# Engineering an antibody Fv against a ferredoxin subunit

The target is the non-heme iron oxygenase ferredoxin subunit from Bdellovibrionota.

Target sequence: MEYKVARVDQVEPGSCLAVNAGDFELVLFCHADGSYSALEDCCSHADVQLSLGTFENGEIECVAHGARFDARTGKALCMPAVKAVASYQVKIVDQDIFIVLPN

Starting Fv, numbered sequentially along each chain: VH: EVKLLESGGGLVQPGGSQKLSCAASGFPFEYFHMSWVRQAPGKGLEWIGEIRSYGGDTNYTPSLKDKFIISRDNAKNTLYLQMSKVRSEDTALYYCARRLYGSPKYWGQGTTLTVSS VL: DIVMTQAAFSNPVTLGTSASISCRSSKSVSPGDGLSLLYWYLQKPGQSPQLLIYQYSNRLSGVPDRFSSSGSGTDFTLRISRVEAEDVGVYYCAQKYLVLLTFGGGTKLEIK

In silico complex, binder last:
């Protein structure tokens, strides 16, 4: 299923946005190159919102203990994080941003 | 309309084993982290542990770690709690829960386990 | 483990007045930058617990704004302004600073 979560003008390059898609609580990233990615909005180490963290150079840093994740893939990049977070496909249709979720 | 229905409670002999189930519906179960919490009669809430959707990792209250095993069957939308070597202090109402940011948010009605003396 | 301590009973309150419920942790649950990994639950008689407030004093949708959380580090307070009959029950604080969640012992809200 595809959920409209935002318009392109709601998130600038180099920033991220907390979004809801049905029951899913996600973080949407707009990368410096204008491409998009989405992760589960929950740090796998401290269970805080990743969207509250610092997004730089394609990486999201959790505010709680400084765990870093690849914002495209959700892979854990440094201690204390060991486990990845889930990632989801993003689709753009005209000015609308959709996230693709399972039925 | 998140719905969680616990089952498998009832009367168990001390030293016995029991497996509790939680049937989930109204959400895509395999993508959500799940938790077990119990409440002994007249007592407060006690977190048992959790299981993550991504990777399937588990965490437990340390005193329960070797006694309880949390598992899930995503094809059946079911969360499990396997208990071994039960004692009278394990008598409680057992809740299944879906997490929000690490904490139980959506709770079932619970299933009662009674360990006879 | 981080131990969460609550008094078993609040001071009885008159309907329409304010109540406060205290919670103390044995270690800080505030990793910094104003974040506190603290949660508040209400368990009404005969019901499953319900989450009221999660991290950063965030009220869940549908929880009245007369519920608020304050404090930091090791000392936290849930305030209930204009207490209503429906607020009767046991209030639990909880923390999940890392991987382990622990509940306080619960505080019963009493109405005069």
């Amino acid at each position: 299923m595809e959920y409209k979560v935002a318009r392109v003008d709601q998130v600038e390059p180099g920033s991220c946005l907390a979004v809801n898609a049905g029951d899913f609580e996600l973080v949407l990233f707009c990368h410096a190159d204008g491409s998009y990615s989405a992760l589960e909005d929950c740090c796998s180490h401290a269970d805080v919102q990743l969207s509250l963290g610092t997004f730089e150079n394609g990486e999201i840093e959790c505010v709680a203990h400084g765990a870093r994740f690849d914002a495209r893939t959700g892979k854990a990049l440094c201690m204390p994080a060991v486990k990845a977070v889930a990632s989801y496909q993003v689709k753009i249709v005209d000015q609308d941003i959709f996230i693709v979720l399972p039925n | 309309e998140v719905k969680l229905l616990e089952s498998g409670g009832g009367l168990v002999q001390p030293g016995g084993s029991q497996k509790l189930s939680c049937a989930a519906s109204g959400f895509p179960f395999e993508y959500f982290h799940m938790s077990w919490v119990r409440q002994a009669p007249g007592k407060g809430l006690e977190w048992i542990g959790e299981i993550r959707s991504y990777g399937g990792d588990t965490n437990y209250t340390p005193s329960l770690k070797d006694k309880f095993i949390i598992s899930r069957d995503n094809a059946k939308n079911t969360l499990y709690l396997q208990m071994s070597k039960v004692r009278s202090e394990d008598t409680a109402l057992y809740y299944c829960a879906r997490r929000l940011y690490g904490s139980p948010k959506y709770w079932g009605q619970g299933t009662t386990l009674t360990v006879s003396s | 483990d981080i131990v969460m301590t609550q008094a078993a009973f609040s001071n009885p309150v008159t309907l329409g007045t304010s109540a406060s419920i205290s919670c103390r942790s044995s270690k800080s649950v505030s990793p910094g930058d104003g974040l506190s990994l603290l949660y508040w639950y209400l368990q009404k008689p005969g019901q499953s617990p319900q989450l009221l407030i999660y991290q950063y004093s965030n009220r869940l949708s549908g929880v009245p704004d007369r519920f608020s959380s304050s404090g930091s580090g090791t000392d936290f307070t849930l305030r209930i302004s204009r207490v209503e009959a429906e607020d009767v029950g046991v209030y639990y604080c909880a923390q999940k600073y890392l991987v382990l969640l622990t509940f306080g012992g619960g505080t019963k809200l009493e109405i005069k």

All structures and binding effects described here are computed, not measured.

## The light-chain loops and their heavy-chain neighbors

The first mutant is light Pro31Ile, in CDR-L1. The starting Fv has no reliably modelled pose, so the proline has no assignable contacts. The predicted outcome is a gain in binding. Ile31 rests against target Ala64, and its branched hydrocarbon side chain probably suits that small nonpolar patch. This mutant becomes the baseline, the best design so far, on which further mutations are made.

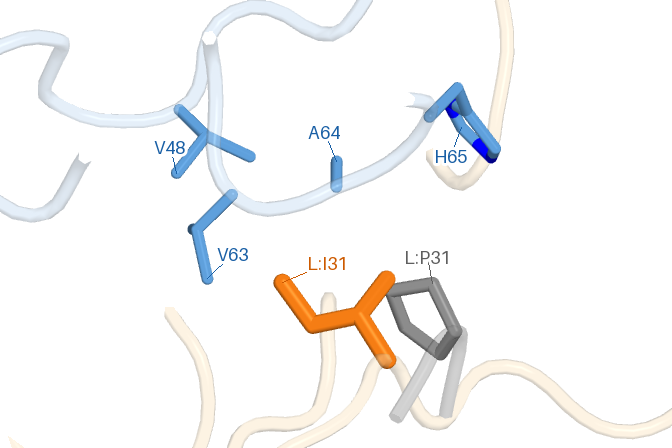
Light Pro31Ile near target Val48, Val63, Ala64 and His65, with the old side chain gray, the new one orange and target residues blue. Here and below, any dashes link polar atoms that lie close in one sampled model; a bond that most other predictions lack is treated as absent in the text.

Heavy Gly102Pro replaces a CDR-H3 glycine that grazes target Asp47. Think of it as a predicted downgrade to binding. The mutant has no dependable pose, perhaps because proline restricts a backbone that needs to bend here. Gly102 stays.

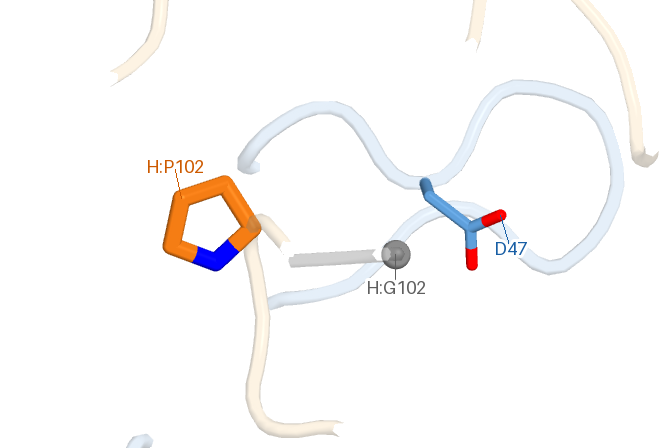
Heavy Gly102Pro beside target Asp47, with the mutant laid onto the baseline's pose.

Light Leu60Ala shortens a CDR-L2 residue that makes no lasting contact with the target. The mutant is predicted to bind about as tightly as the baseline. Alanine makes no contact either, which likely explains the indifference, although heavy Tyr101 gains a hydrogen bond to target Glu25. The mutation is not kept.

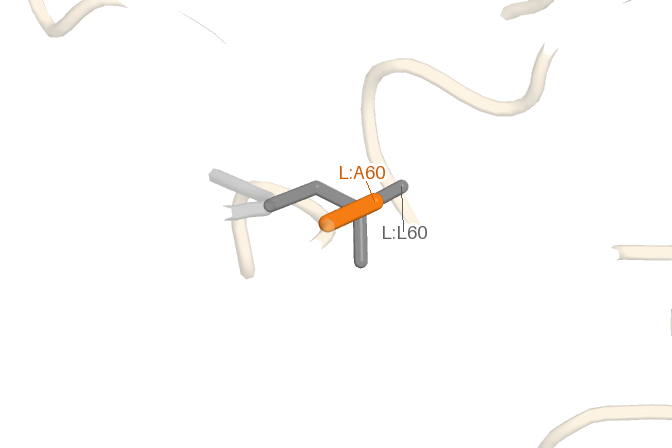
Light Leu60Ala, with no target residue close enough to draw.

Heavy Thr58Val exchanges a hydroxyl for a methyl group at a CDR-H2 position with no steady target contact. The computed outcome is a loss of binding. The pose becomes uncertain, for reasons the contacts do not reveal, and the baseline stands.

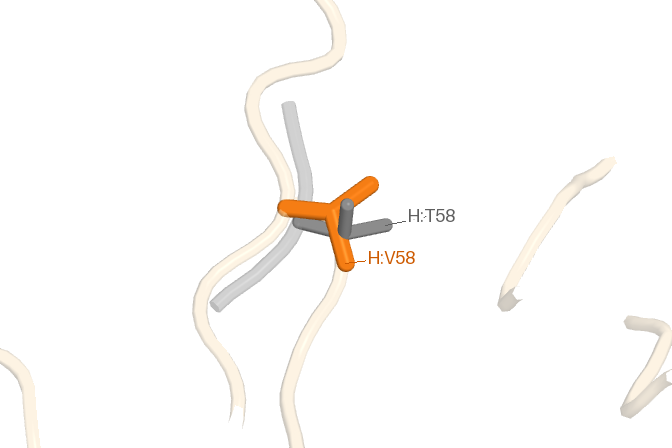
Heavy Thr58Val, with no target residue in drawing range.

Light Gly34Pro alters a CDR-L1 residue that also sits clear of the target. Think of it as neutral for predicted binding. Pro34 finds no partner, while heavy Tyr54 gains a hydrogen bond to the backbone of target Ala84. The loop seems to tolerate proline without profiting from it in this pose, and the baseline is unchanged.

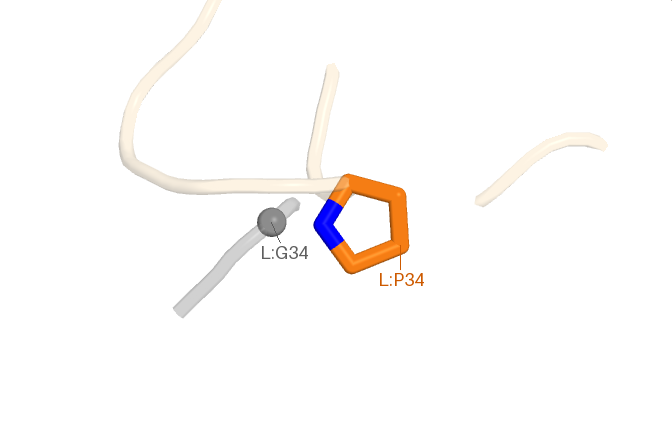
Light Gly34Pro, with no target residue near enough to show.

## CDR-H2 and the surrounding loops

The next mutant combines heavy Tyr54Trp + heavy Thr58Val + light Gly34Pro + light Val99Ala. In the baseline, Tyr54 lies against target Ala84 and Val85, Val99 in CDR-L3 brushes target His45, and the other two have no steady contacts. This sequence is predicted to bind far more tightly, and all four mutations are carried forward.

The Fv settles into a shifted pose. Light Pro34 now meets the nonpolar side chains of target Leu52 and Val63, and light Ala99 fits against target Asp47. Heavy Trp54 only skims Ala84, and Val58 remains out of contact. Heavy Tyr101 leaves target Asp41, Cys42 and Gln49 and forms a backbone hydrogen bond to Glu25. Heavy Tyr31 gains contact with target Tyr88, and heavy Leu100 with target Asp23.

The benefit probably comes from this overall repositioning, and no single mutation can be credited. Alone, Thr58Val was unfavorable and Gly34Pro neutral, so their individual results did not forecast the combination.

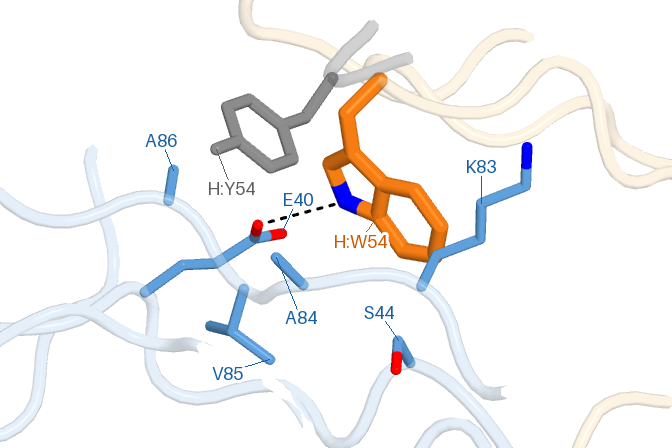
Heavy Tyr54Trp near target Glu40, Ser44, Lys83, Ala84, Val85 and Ala86.

Heavy Tyr31Phe + heavy Arg52Lys + heavy Arg99Tyr + light Leu35Pro changes four contacting residues. Tyr31 nestles against target Phe24, Tyr88 and Pro102. Both arginines form salt bridges with target Asp47, and Arg52 also touches Ser44. Leu35 rests on target Val48 and Ala64. The predicted outcome is a large loss of binding. No reliable pose remains. Disturbing the positive charges around Asp47 is a plausible cause, but the mutations cannot be separated, and none is kept.

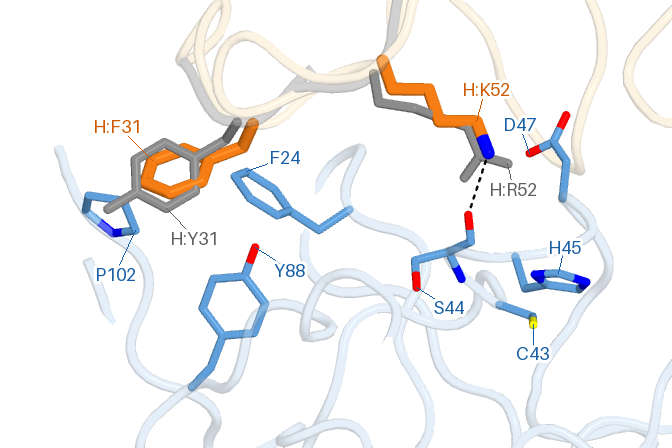
Heavy Tyr31Phe and Arg52Lys among target Phe24, Ser44, Asp47, Tyr88 and Pro102.

Heavy Gly56Ser adds a small side chain at a CDR-H2 position with no lasting target contact. Think of it as a major downgrade to predicted binding. Ser56 just reaches target Lys83, and the pose moves. Light Leu35, Leu37 and Leu98 pick up target Leu52, Val48 and His65, respectively, while heavy Tyr31 loses Tyr88, Arg52 loses Ser44 and Leu100 loses Asp23. Glycine may allow a turn that positions the heavy chain, and it is retained.

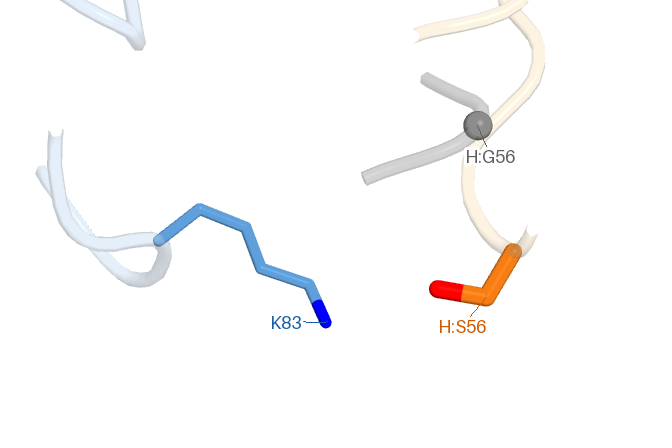
Heavy Gly56Ser beside target Lys83.

Heavy Tyr31His + heavy Trp54Gln + heavy Leu100Thr + light Leu98Glu makes four positions more polar. Tyr31 contacts target Phe24, Tyr88 and Pro102, Trp54 skims Ala84, and Leu100 lies along Asp23 and Glu25. Light Leu98 lightly touches target Ala46, Asp47, Val48 and Ala64. The mutant is expected to bind far more loosely and is set aside.

In the shifted pose, His31 keeps Phe24 and Pro102 but not Tyr88, Thr100 keeps only Glu25, and Gln54 and Glu98 hold no contacts. Heavy Pro28 leaves target Pro102 and heavy Tyr106 leaves Asp23, although light Leu37 gains Val48. Reduced nonpolar packing probably contributes, and Glu98 may be repelled by Asp47.

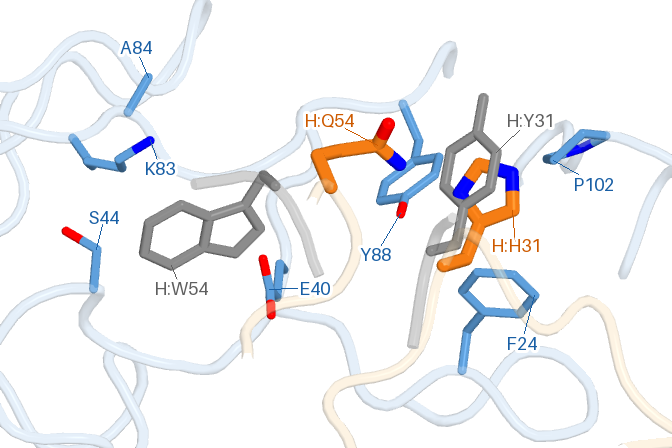
Heavy Tyr31His and Trp54Gln near target Phe24, Lys83, Ala84, Tyr88 and Pro102.

## CDR-L1, CDR-H1 and adjoining contacts

Light Asp33Asn removes a charge from a CDR-L1 residue with no steady target partner. The computed outcome is no real change in binding. Asn33 is likewise unengaged, and neighboring Pro34 loses its contact with target Val63. The charge appears to matter little here, and the baseline keeps Asp33.

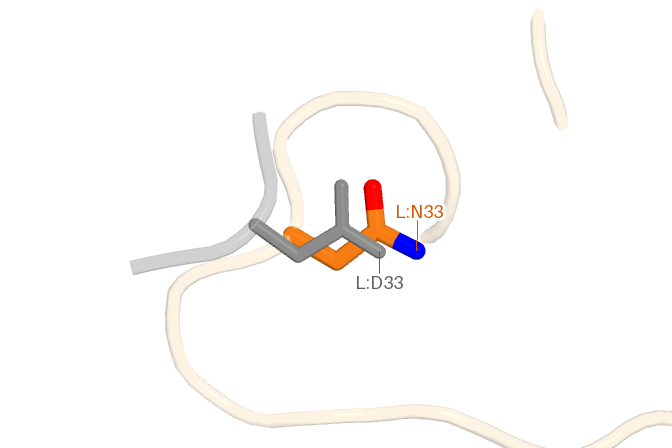
Light Asp33Asn, with no target residue close enough to draw.

Heavy Glu30Gly strips the side chain from a CDR-H1 residue that does not hold onto the target. Think of it as a severe downgrade in predicted binding. The pose is no longer dependable. Direct contacts do not explain this, though glycine might loosen the loop that presents Tyr31 and Phe32. Glu30 stays.

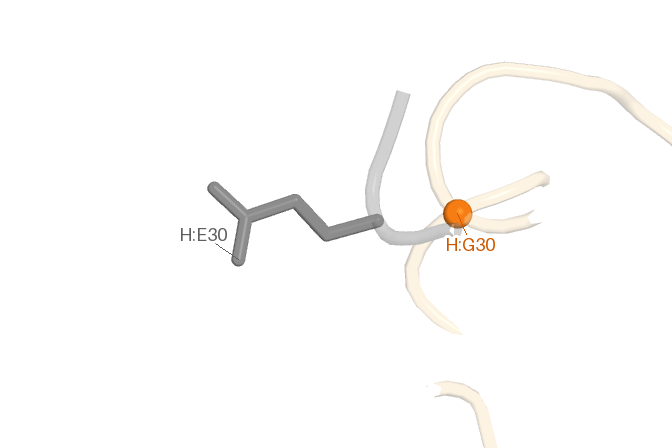
Heavy Glu30Gly, with no target residue in drawing range.

Heavy Phe32Leu replaces an aromatic ring that lies against target Asp23 and Phe24. The mutant is predicted to bind much more loosely. It has no trustworthy pose, which suggests that leucine, though also hydrophobic, cannot supply the broad, flat surface that suits Phe24. Phe32 is retained.

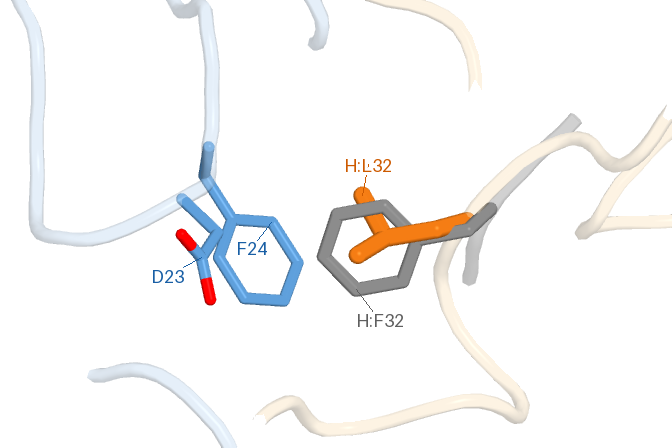
Heavy Phe32Leu beside target Asp23 and Phe24.

The next mutant is heavy Phe32Leu + heavy Arg52His + heavy Gly102Lys + light Leu35Tyr. In the baseline, Phe32 contacts target Asp23 and Phe24, Arg52 touches Ser44 and pairs with Asp47, Gly102 grazes Glu25, and Leu35 meets Val48 and Ala64. The predicted outcome is a large loss of binding, so the baseline stands.

Several new contacts do form. Lys102 lies against target Asp47 and Val48, making a salt bridge with Asp47 and a hydrogen bond to its backbone. Tyr35 stays on Ala64 and hydrogen-bonds to the backbone of Val63 and Ala64, while light Pro34 gains Val48. However, Leu32 loses touch with the target, His52 keeps Ser44 without the salt bridge, and light Ala99 leaves Asp47. The additions apparently cannot offset these losses, and Phe32Leu was already costly alone.

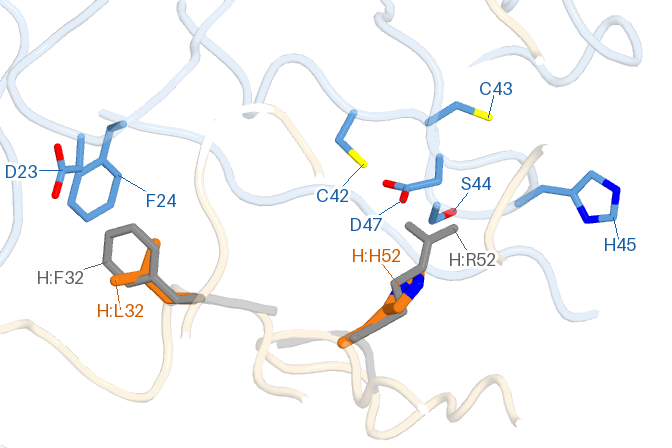
Heavy Arg52His and Phe32Leu near target Asp23, Phe24, Ser44, His45 and Asp47.

Light Val29Ala trims a CDR-L1 residue with no steady target contact. Think of it as a predicted upgrade to binding. Ala29 does not engage the target either, but heavy Arg52 gains a hydrogen bond to the backbone of target Ala84. The effect is presumably indirect, perhaps a small adjustment in how the loops sit. This mutant becomes the baseline.

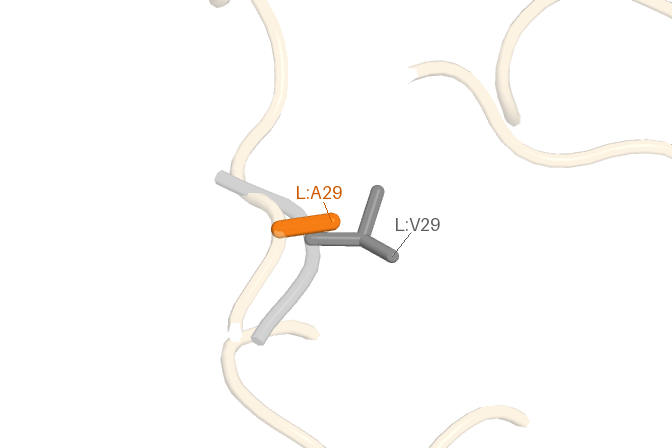
Light Val29Ala, with no target residue near enough to show.

Heavy Tyr31Phe + heavy Phe32Met + heavy Asp57Asn + light Ala99Arg alters both chains. Tyr31 and Phe32 together cover target Asp23, Phe24, Tyr88 and Pro102, Asp57 lies against Lys83, and Ala99 sits against Asp47. The sequence is predicted to bind far more loosely and is not kept. No reliable pose emerges. Losing the ring at heavy position 32 may again be responsible, or arginine may be too bulky for alanine's place despite its complementary charge, but neither is tested alone.

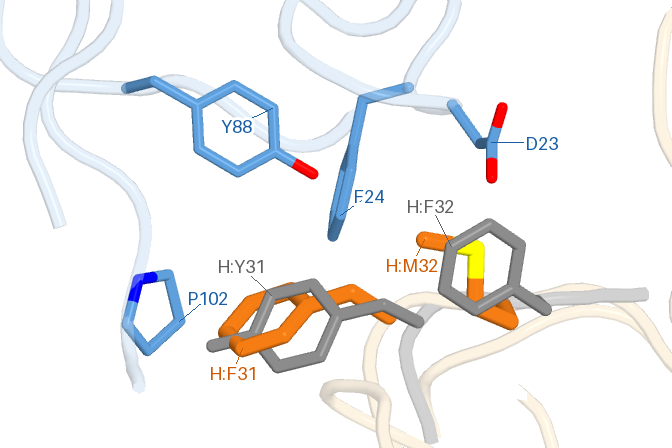
Heavy Tyr31Phe and Phe32Met near target Asp23, Phe24, Tyr88 and Pro102.

## The assembled interface

The best design carries heavy Tyr54Trp + Thr58Val and light Val29Ala + Pro31Ile + Gly34Pro + Val99Ala. It is predicted to bind far better than the starting Fv, with a confidently modelled interface.

Final sequence: VH: EVKLLESGGGLVQPGGSQKLSCAASGFPFEYFHMSWVRQAPGKGLEWIGEIRSWGGDVNYTPSLKDKFIISRDNAKNTLYLQMSKVRSEDTALYYCARRLYGSPKYWGQGTTLTVSS VL: DIVMTQAAFSNPVTLGTSASISCRSSKSASIGDPLSLLYWYLQKPGQSPQLLIYQYSNRLSGVPDRFSSSGSGTDFTLRISRVEAEDVGVYYCAQKYLALLTFGGGTKLEIK

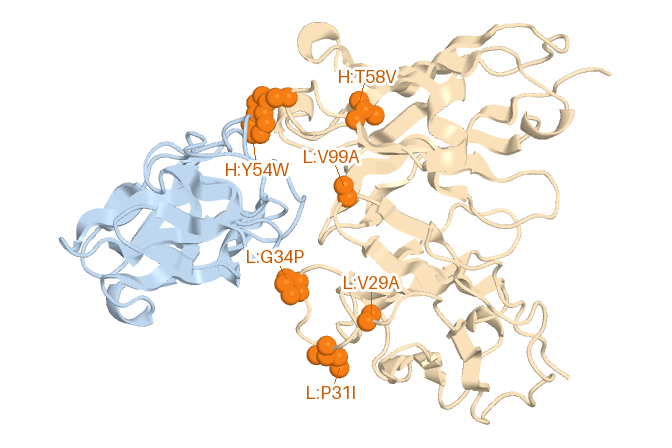
The whole final complex, with the target pale blue, the Fv pale orange and side chains that differ from the start shown as orange spheres.

The predictions favor rings against the target patch formed by Phe24, Tyr88 and Pro102, supplied by heavy Pro28, Tyr31 and Phe32. The evidence is clearest for Phe32, where even leucine is costly.

They also favor positive charges and hydrogen-bonding groups facing the target's acidic residues. Heavy Arg98 and Tyr106 engage Asp23, the backbone of heavy Tyr101 bonds to Glu25, and heavy Leu100 lies along both. Heavy Arg99 and light Lys96 form salt bridges with Asp47, beside the small light Ala99, although heavy Glu50 leaves a like charge nearby. Heavy Arg52 reaches target Ser44 and the Ala84 backbone, and heavy Asp57 meets Lys83.

Target Leu52, Val63 and Ala64 suit nonpolar side chains, here light Pro34 and Leu35. Ile31 no longer makes a clear contact in the final pose.

The predictions argue against shrinking the CDR-H1 rings or removing positive charge around Asp47, though the latter was tested only in combinations. They also disfavor glycine at heavy position 30, serine at heavy 56 and proline at heavy 102, where the original residues make little or no contact but may shape the loops that do.